Design review of a minibinder against phenol hydroxylase P5 protein

The target, phenol hydroxylase P5 protein or one domain of it: MSKLIFENNDEEIELEVGASIAEVCEEQGVPFACTEGVCGTCVIEVVEGEDNLTDPTQEEEDFLGPGVTDERLACQCRIKDGTVKVRF

The 75-residue starting binder: SRIMRLLNELLKSASKEVAEIFIVHYEGAVKNRHQAKLWLRIFERNYKNGKAPKFMSLERVKLMVELLKEIIKQQ

Predicted structure:
């Protein structure tokens, strides 16, 4: 099992290994104008556990820049394992 | 207000889909100062690099930056 923590309110959500974080982020209040990774509204900051998220997608690199891992688009992220802490 | 003038300029001639994206940014920034600062950091970086998202011009990136700055200033 993997864990997503929101620094905003210390909420901890258990997720299956490999699960998308998008729905949980949206429920927590991350704004989503799209789910395609082009609009950038769903950006989150990764406080801990950058390596526990899947690699940035091409859409994320296009919007955020290549090699950026401490800023992610929630609609594009899956949790690989372990614990990830984010804020927004 | 300056915020409303900037928002209206940003929305000028925008398609319904693009206008919704701008409105989500506006509403989100008003509700969440940290989110506003995060978007501002990214759009400023993009503008300096001559980069714009597919849905807007560089001119609109600059307007978004000015809008976010104004919202943050008033909080």
């Amino acid at each position: 099992m993997s864990k997503l923590i929101f620094e905003n309110n210390d909420e901890e959500i258990e997720l299956e290994v490999g699960a998308s974080i998008a729905e949980v982020c949206e429920e927590q209040g991350v704004p989503f104008a799209c789910t395609e990774g082009v609009c950038g509204t769903c950006v989150i900051e990764v406080v801990e556990g950058e390596d526990n998220l899947t690699d940035p997608t091409q859409e994320e690199e296009d919007f955020l820049g290549p090699g950026v891992t401490d800023e992610r688009l929630a609609c594009q992220c899956r949790i690989k394992d372990g614990t990830v802490k984010v804020r927004f | 207000s300056r915020i409303m003038r900037l928002l209206n300029e940003l929305l000028k001639s925008a398609s319904k889909e693009v206008a919704e994206i701008f409105i989500v940014h506006y509403e989100g920034a008003v509700k969440n100062r940290h989110q506003a600062k995060l978007w501002l950091r990214i759009f400023e970086r993009n503008y300096k690099n001559g980069k714009a998202p597919k849905f807007m011009s560089l001119e609109r990136v600059k307007l978004m930056v000015e809008l976010l700055k104004e919202i943050i200033k008033q909080q």

The site combined target loops at Pro31 to Ala33 and Val38 to Thr41, hydrophobic surface at Val43, Phe63 and Leu64, and the acidic Glu45 and Glu71. The binder's second helix lay against the loops, its third helix crossed the hydrophobic and acidic surfaces, and the following loop reached target Phe63 and Val38. All structures and binding outcomes here were computed, with no experimental measurements behind them.

Round one put alanine in place of Trp39 on the binder's third helix, and the variant was predicted to perform on par with the starting design, which was kept. Tryptophan had touched target Pro31 and hydrogen-bonded to the backbone of Gly40 and Thr41. Alanine made no steady contact, but new contacts from binder Val24 and His25 may have compensated.

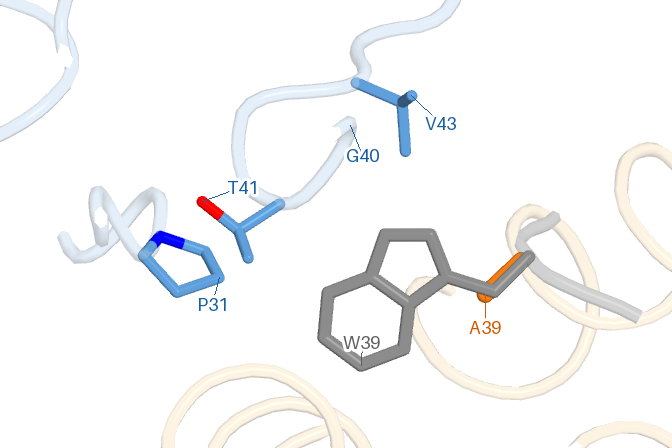
Alanine in place of Trp39 near target Pro31, Gly40 and Thr41, with the old side chain gray, the new one orange and target residues blue. Here and below, any dashes link polar atoms that lie close in one sampled model; the text goes by what most predictions agree on, which may be fewer bonds.

Round two tried aspartate in place of Arg41, alanine in place of Ile42 and tyrosine in place of Phe55, and the variant was expected to bind less strongly. Aspartate replaced salt bridges to target Glu45 and Glu71 with a like charge near Glu71, while alanine reached only target Phe63. Either loss could have outweighed tyrosine's new backbone hydrogen bond to target Cys39.

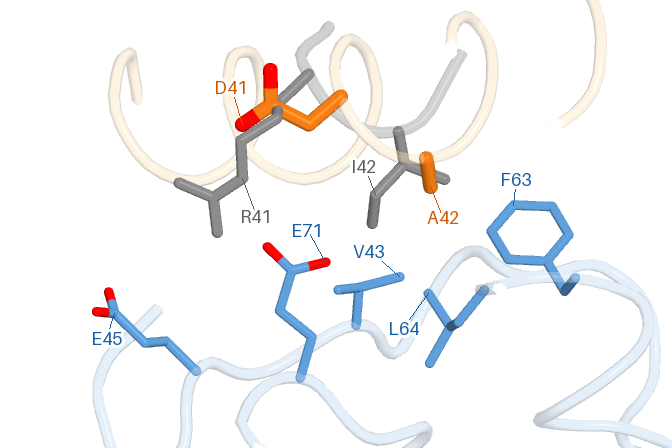
Aspartate in place of Arg41 and alanine in place of Ile42, near target Glu45, Phe63 and Glu71.

Round three placed lysine at both Val24 and Leu58, arginine at Gln35 and glycine at Phe55, and recognition of the target was predicted to deteriorate. Arginine added contacts, but position 24 lost its fit against target Ala33, and glycine gave up target Val38 and Cys39. Lost hydrophobic cover over these loops was a plausible cause.

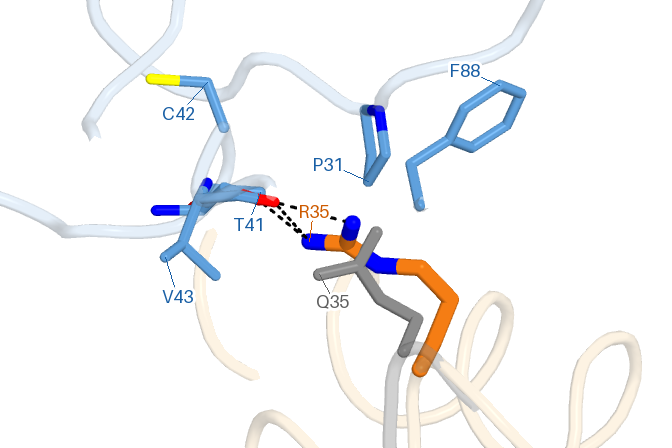
Arginine in place of Gln35, near target Pro31, Thr41, Val43 and Phe88.

With glycine in place of Ser13, tyrosine in place of Trp39 and valine in place of Ile42, the round four binder was predicted to outperform the starting design. Tyrosine kept the backbone hydrogen bond to target Thr41 and met Val43, valine still covered target Phe63 and Leu64, and glycine lay outside the interface. All three were carried forward, though none could be credited alone.

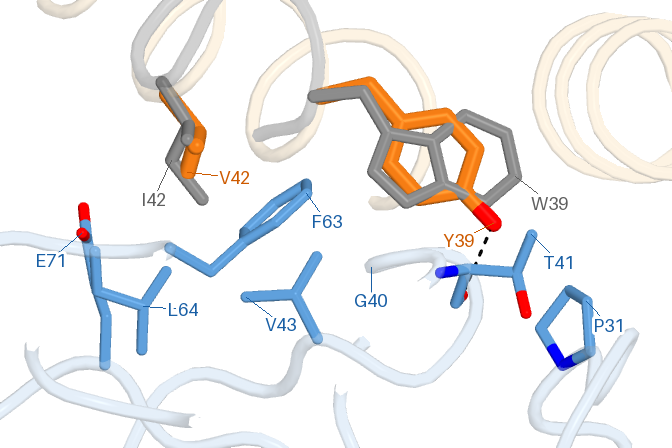
Tyrosine in place of Trp39 and valine in place of Ile42, near target Thr41, Val43, Phe63 and Leu64.

Round five set tryptophan in place of Leu38, and histidine in place of both Arg41 and Lys54, against the best design so far, which held a large predicted advantage. His41 only grazed target Glu71, forfeiting the salt bridges, and the bulky tryptophan lost target Ile44. These losses probably mattered more than His54's new contact with target Val38.

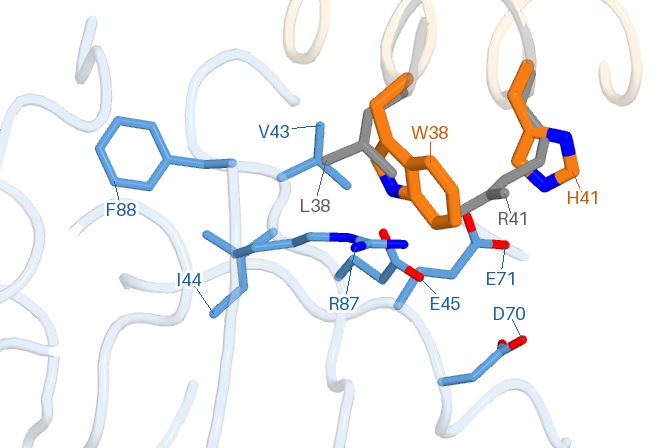
Tryptophan in place of Leu38 and histidine in place of Arg41, near target Val43, Ile44, Glu45 and Glu71.

In round six, phenylalanine in place of Asn46 appeared to boost predicted binding and was carried forward. Asparagine, on the third helix, had scarcely reached target Phe63, whereas the new ring rested against it. Better burial of that aromatic side chain may explain the gain, although binder Phe43 lost contact with it.

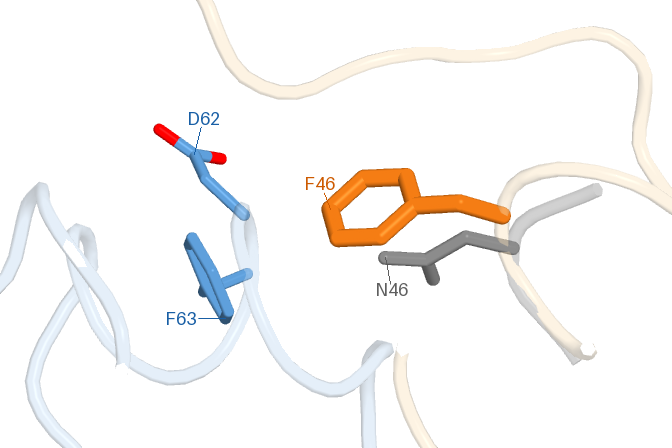
Phenylalanine in place of Asn46, near target Asp62 and Phe63.

Round seven put leucine in place of Pro53, and the variant was predicted to perform far worse than the best design so far. Both residues lay against target Phe63, so the contacts did not explain the drop. Proline's rigidity may have held the binder's loop in shape.

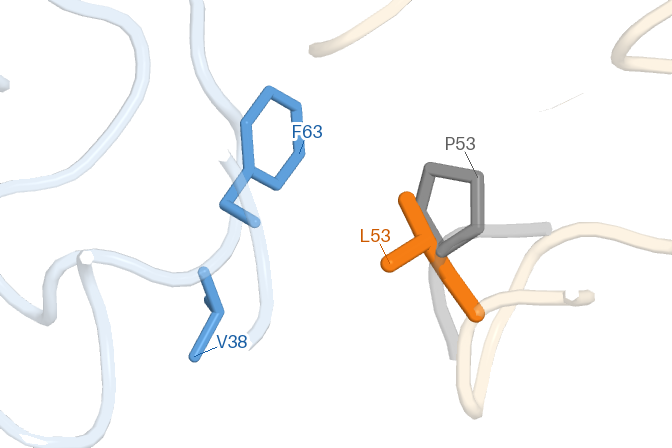
Leucine in place of Pro53, near target Val38 and Phe63.

The round eight variant, with alanine at Gly28, lysine at Gln35, serine at Val42 and leucine at Phe46, was expected to bind less strongly. Alanine settled against target Pro31 and lysine added a backbone hydrogen bond to target Thr41, but serine lost target Leu64. A polar serine and the loss of a ring beside target Phe63 may both have contributed.

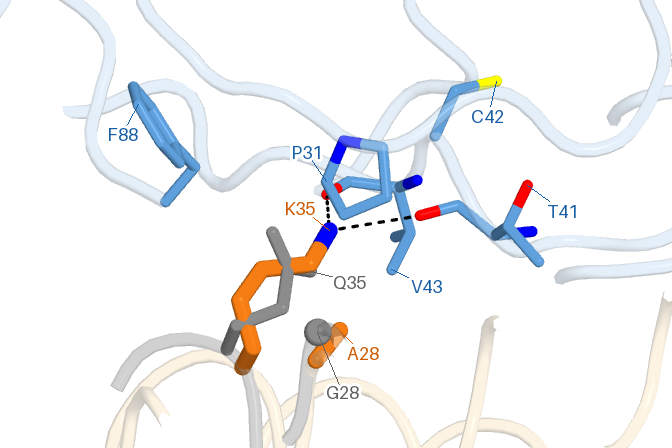
Lysine in place of Gln35 and alanine in place of Gly28, near target Pro31, Thr41 and Val43.

With lysine in place of Val30 in round nine, recognition was predicted to continue about unaltered. Neither side chain at this second-helix position made steady contact with the target, and valine stayed.

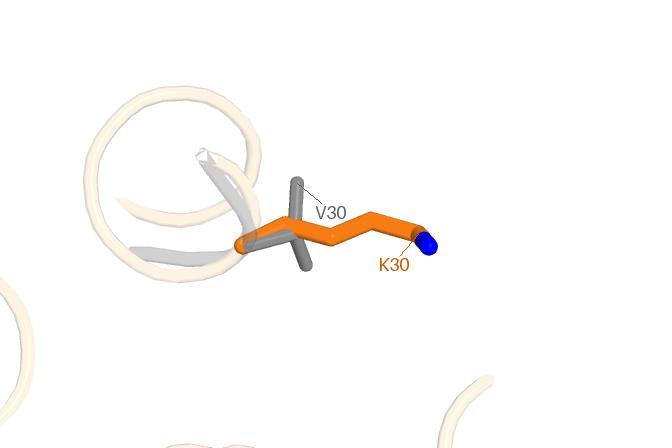
Lysine in place of Val30, with no target residue close enough to draw.

With lysine in place of Arg33, glutamine in place of Phe46 and phenylalanine in place of Leu67, the round ten binder roughly matched the best design so far in predicted binding and was not adopted. Of these positions, only 46 met the target. Glutamine hydrogen-bonded to the backbone of target Phe63 while binder Phe43 returned to that residue, perhaps offsetting the missing ring.

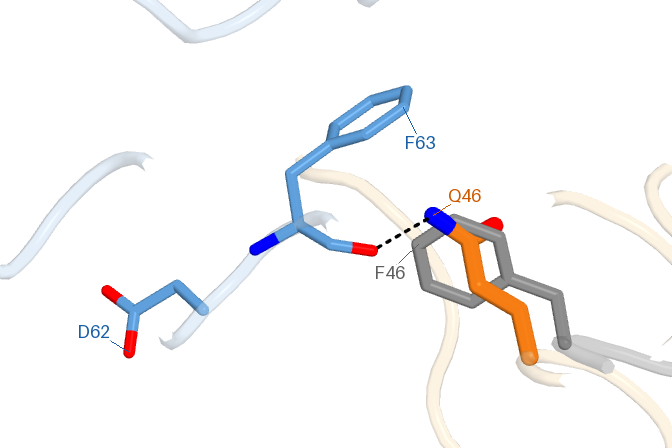
Glutamine in place of Phe46, near target Asp62 and Phe63.

Round eleven compared threonine in place of Ser57 with the best design so far, and the prediction was about a tie. This binder loop position had no lasting target contact either way, and serine was retained.

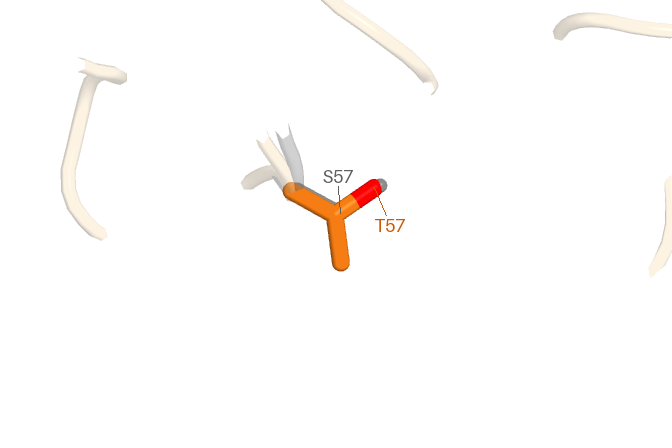
Threonine in place of Ser57, with no target residue close enough to draw.

In round twelve, lysine at Glu9, tyrosine at His25, asparagine at His34 and isoleucine at binder Leu63 appeared to boost predicted binding, and all were carried forward. Histidine at 25 had bonded to the target backbone only at Cys39, whereas tyrosine lay along Cys39, Gly40 and Thr41 and hydrogen-bonded to the backbone of each. Position 34 lost its hydrogen bond to target Glu45, which gained a salt bridge from binder Arg41. Tyrosine was a likely contributor but was not tested alone.

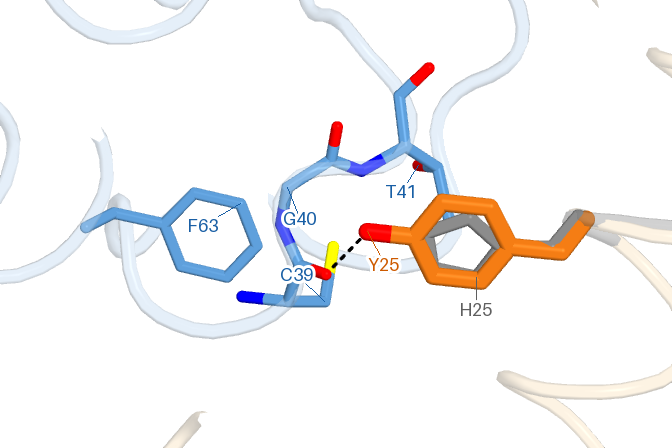
Tyrosine in place of His25, near target Cys39, Gly40 and Thr41.

Round thirteen put glutamate at Tyr25, alanine at Gly28, valine at Leu38 and methionine at Phe46, and the variant was predicted to perform far worse than the best design so far. Glutamate touched only target Thr41 and kept none of tyrosine's hydrogen bonds, while the shorter valine lost target Ile44 and Glu71. Both helices probably fitted less closely.

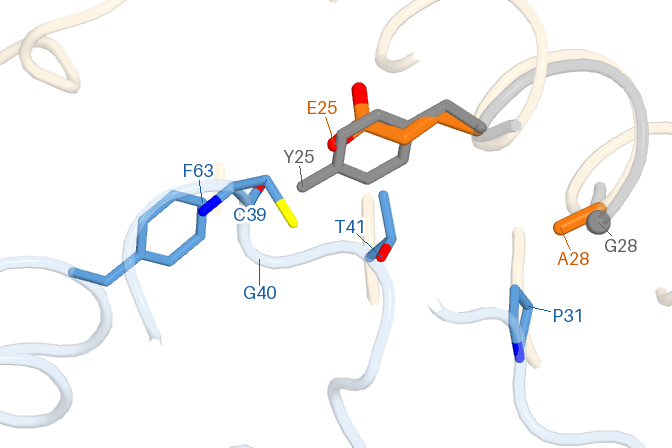
Glutamate in place of Tyr25 and alanine in place of Gly28, near target Pro31, Cys39 and Thr41.

The round fourteen variant, with lysine at Ile21, alanine at Val24, histidine at Tyr25 and leucine at Phe46, was expected to bind far less strongly. It could not be placed reliably on the target, so its contacts were unknown. The replaced second-helix residues had covered target Pro31, Ala33 and Cys39 to Thr41, and changing them together may have undone that fit.

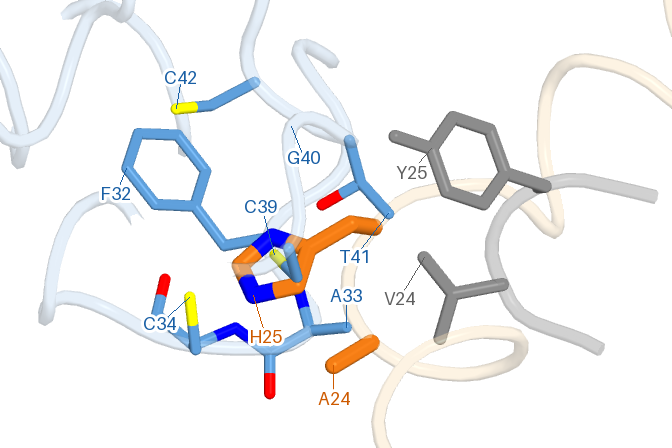
Histidine in place of Tyr25 and alanine in place of Val24, laid onto the earlier design's pose near target Ala33, Cys39 and Thr41.

With arginine in place of Lys31, histidine in place of Tyr39 and tyrosine in place of Phe55 in round fifteen, recognition was predicted to deteriorate. Histidine kept the backbone hydrogen bond to target Thr41 but lost Val43, a possible cause. Tyr55 again bonded to target Cys39 in a losing variant, so a cost from that substitution could not be excluded.

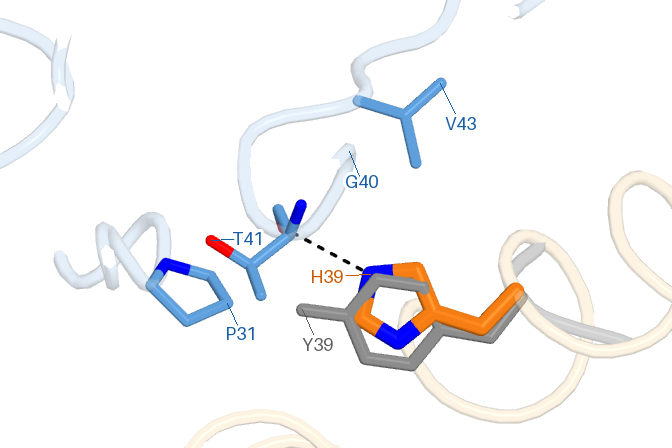
Histidine in place of Tyr39, near target Thr41 and Val43.

With arginine in place of Tyr25, asparagine in place of Lys31 and tyrosine in place of Arg41, the round sixteen binder was predicted to fall far short of the best design so far. Its position on the target was too uncertain to interpret. Removing both the ring along target Cys39 to Thr41 and the charge facing target Glu45 and Glu71 was a plausible explanation.

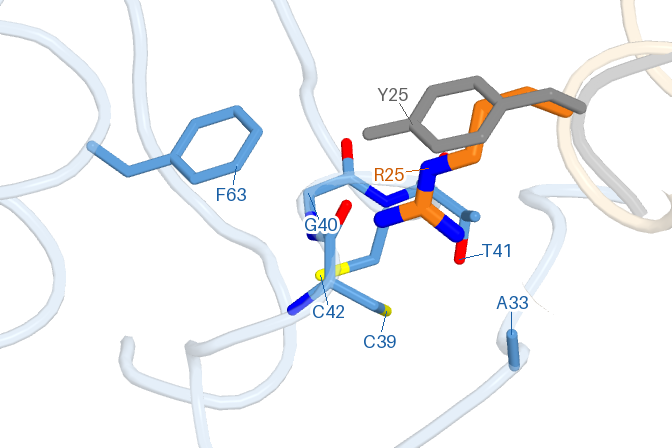
Arginine in place of Tyr25, laid onto the earlier design's pose near target Cys39, Gly40 and Thr41.

Round seventeen tried histidine at Asn34, methionine at Gln35, glutamine at Phe46 and lysine at Pro53, and the predicted advantage went to the best design so far. Histidine, glutamine and lysine added hydrogen bonds to target Glu45, Phe63 and Asp62, respectively, but methionine lost the backbone bond to target Val43. That loss, or the removal of proline, may have outweighed the additions.

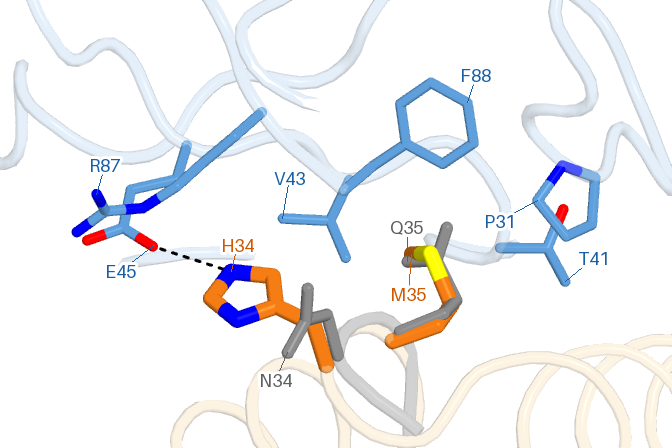
Methionine in place of Gln35 and histidine in place of Asn34, near target Val43, Glu45 and Phe88.

The best design overall came from round twelve and included the substitutions of rounds four and six. It was predicted to bind far better than the start, with a confidently modelled interface.

Its sequence: SRIMRLLNKLLKGASKEVAEIFIVYYEGAVKNRNQAKLYLRVFERFYKNGKAPKFMSLERVKIMVELLKEIIKQQ

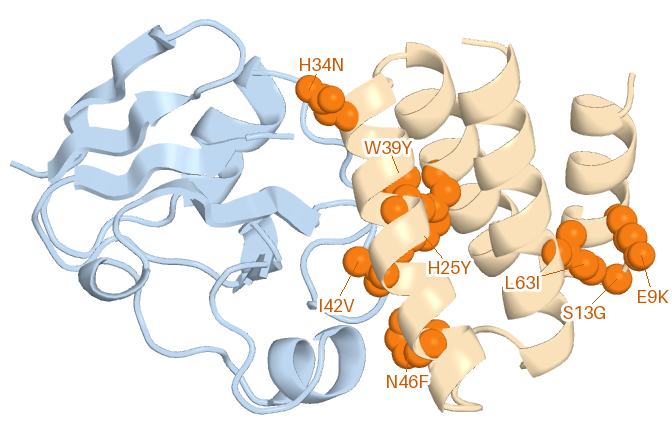
The final complex, with the target pale blue, the binder pale orange and side chains that differ from the start as orange spheres.

Over the target's loops, the predictions favored hydrophobic binder residues at Ile21, Val24 and Phe55, with Tyr25, Gln35 and Tyr39 hydrogen-bonding to the target backbone between Cys39 and Val43. Position 39 had some latitude, since alanine matched tryptophan there. Target Glu45 and Glu71 suited the positive charges of binder Arg41 and Arg45, with binder Leu38 covering the adjoining strand. Around target Phe63, the favored binder residues were Val42, Phe46 and Pro53. Only the last two were supported by single substitutions, and glutamine at 46 was tolerated in one combination.

The predictions argued most directly against replacing binder Pro53 with leucine. From combined substitutions, they also disfavored removing Arg41, charging positions 21, 24 or 25, resizing Leu38, shrinking position 42 below valine and replacing Phe55. Single substitutions away from the interface made little predicted difference, and extra hydrogen bonds did not rescue variants that gave up packing or charge pairing elsewhere.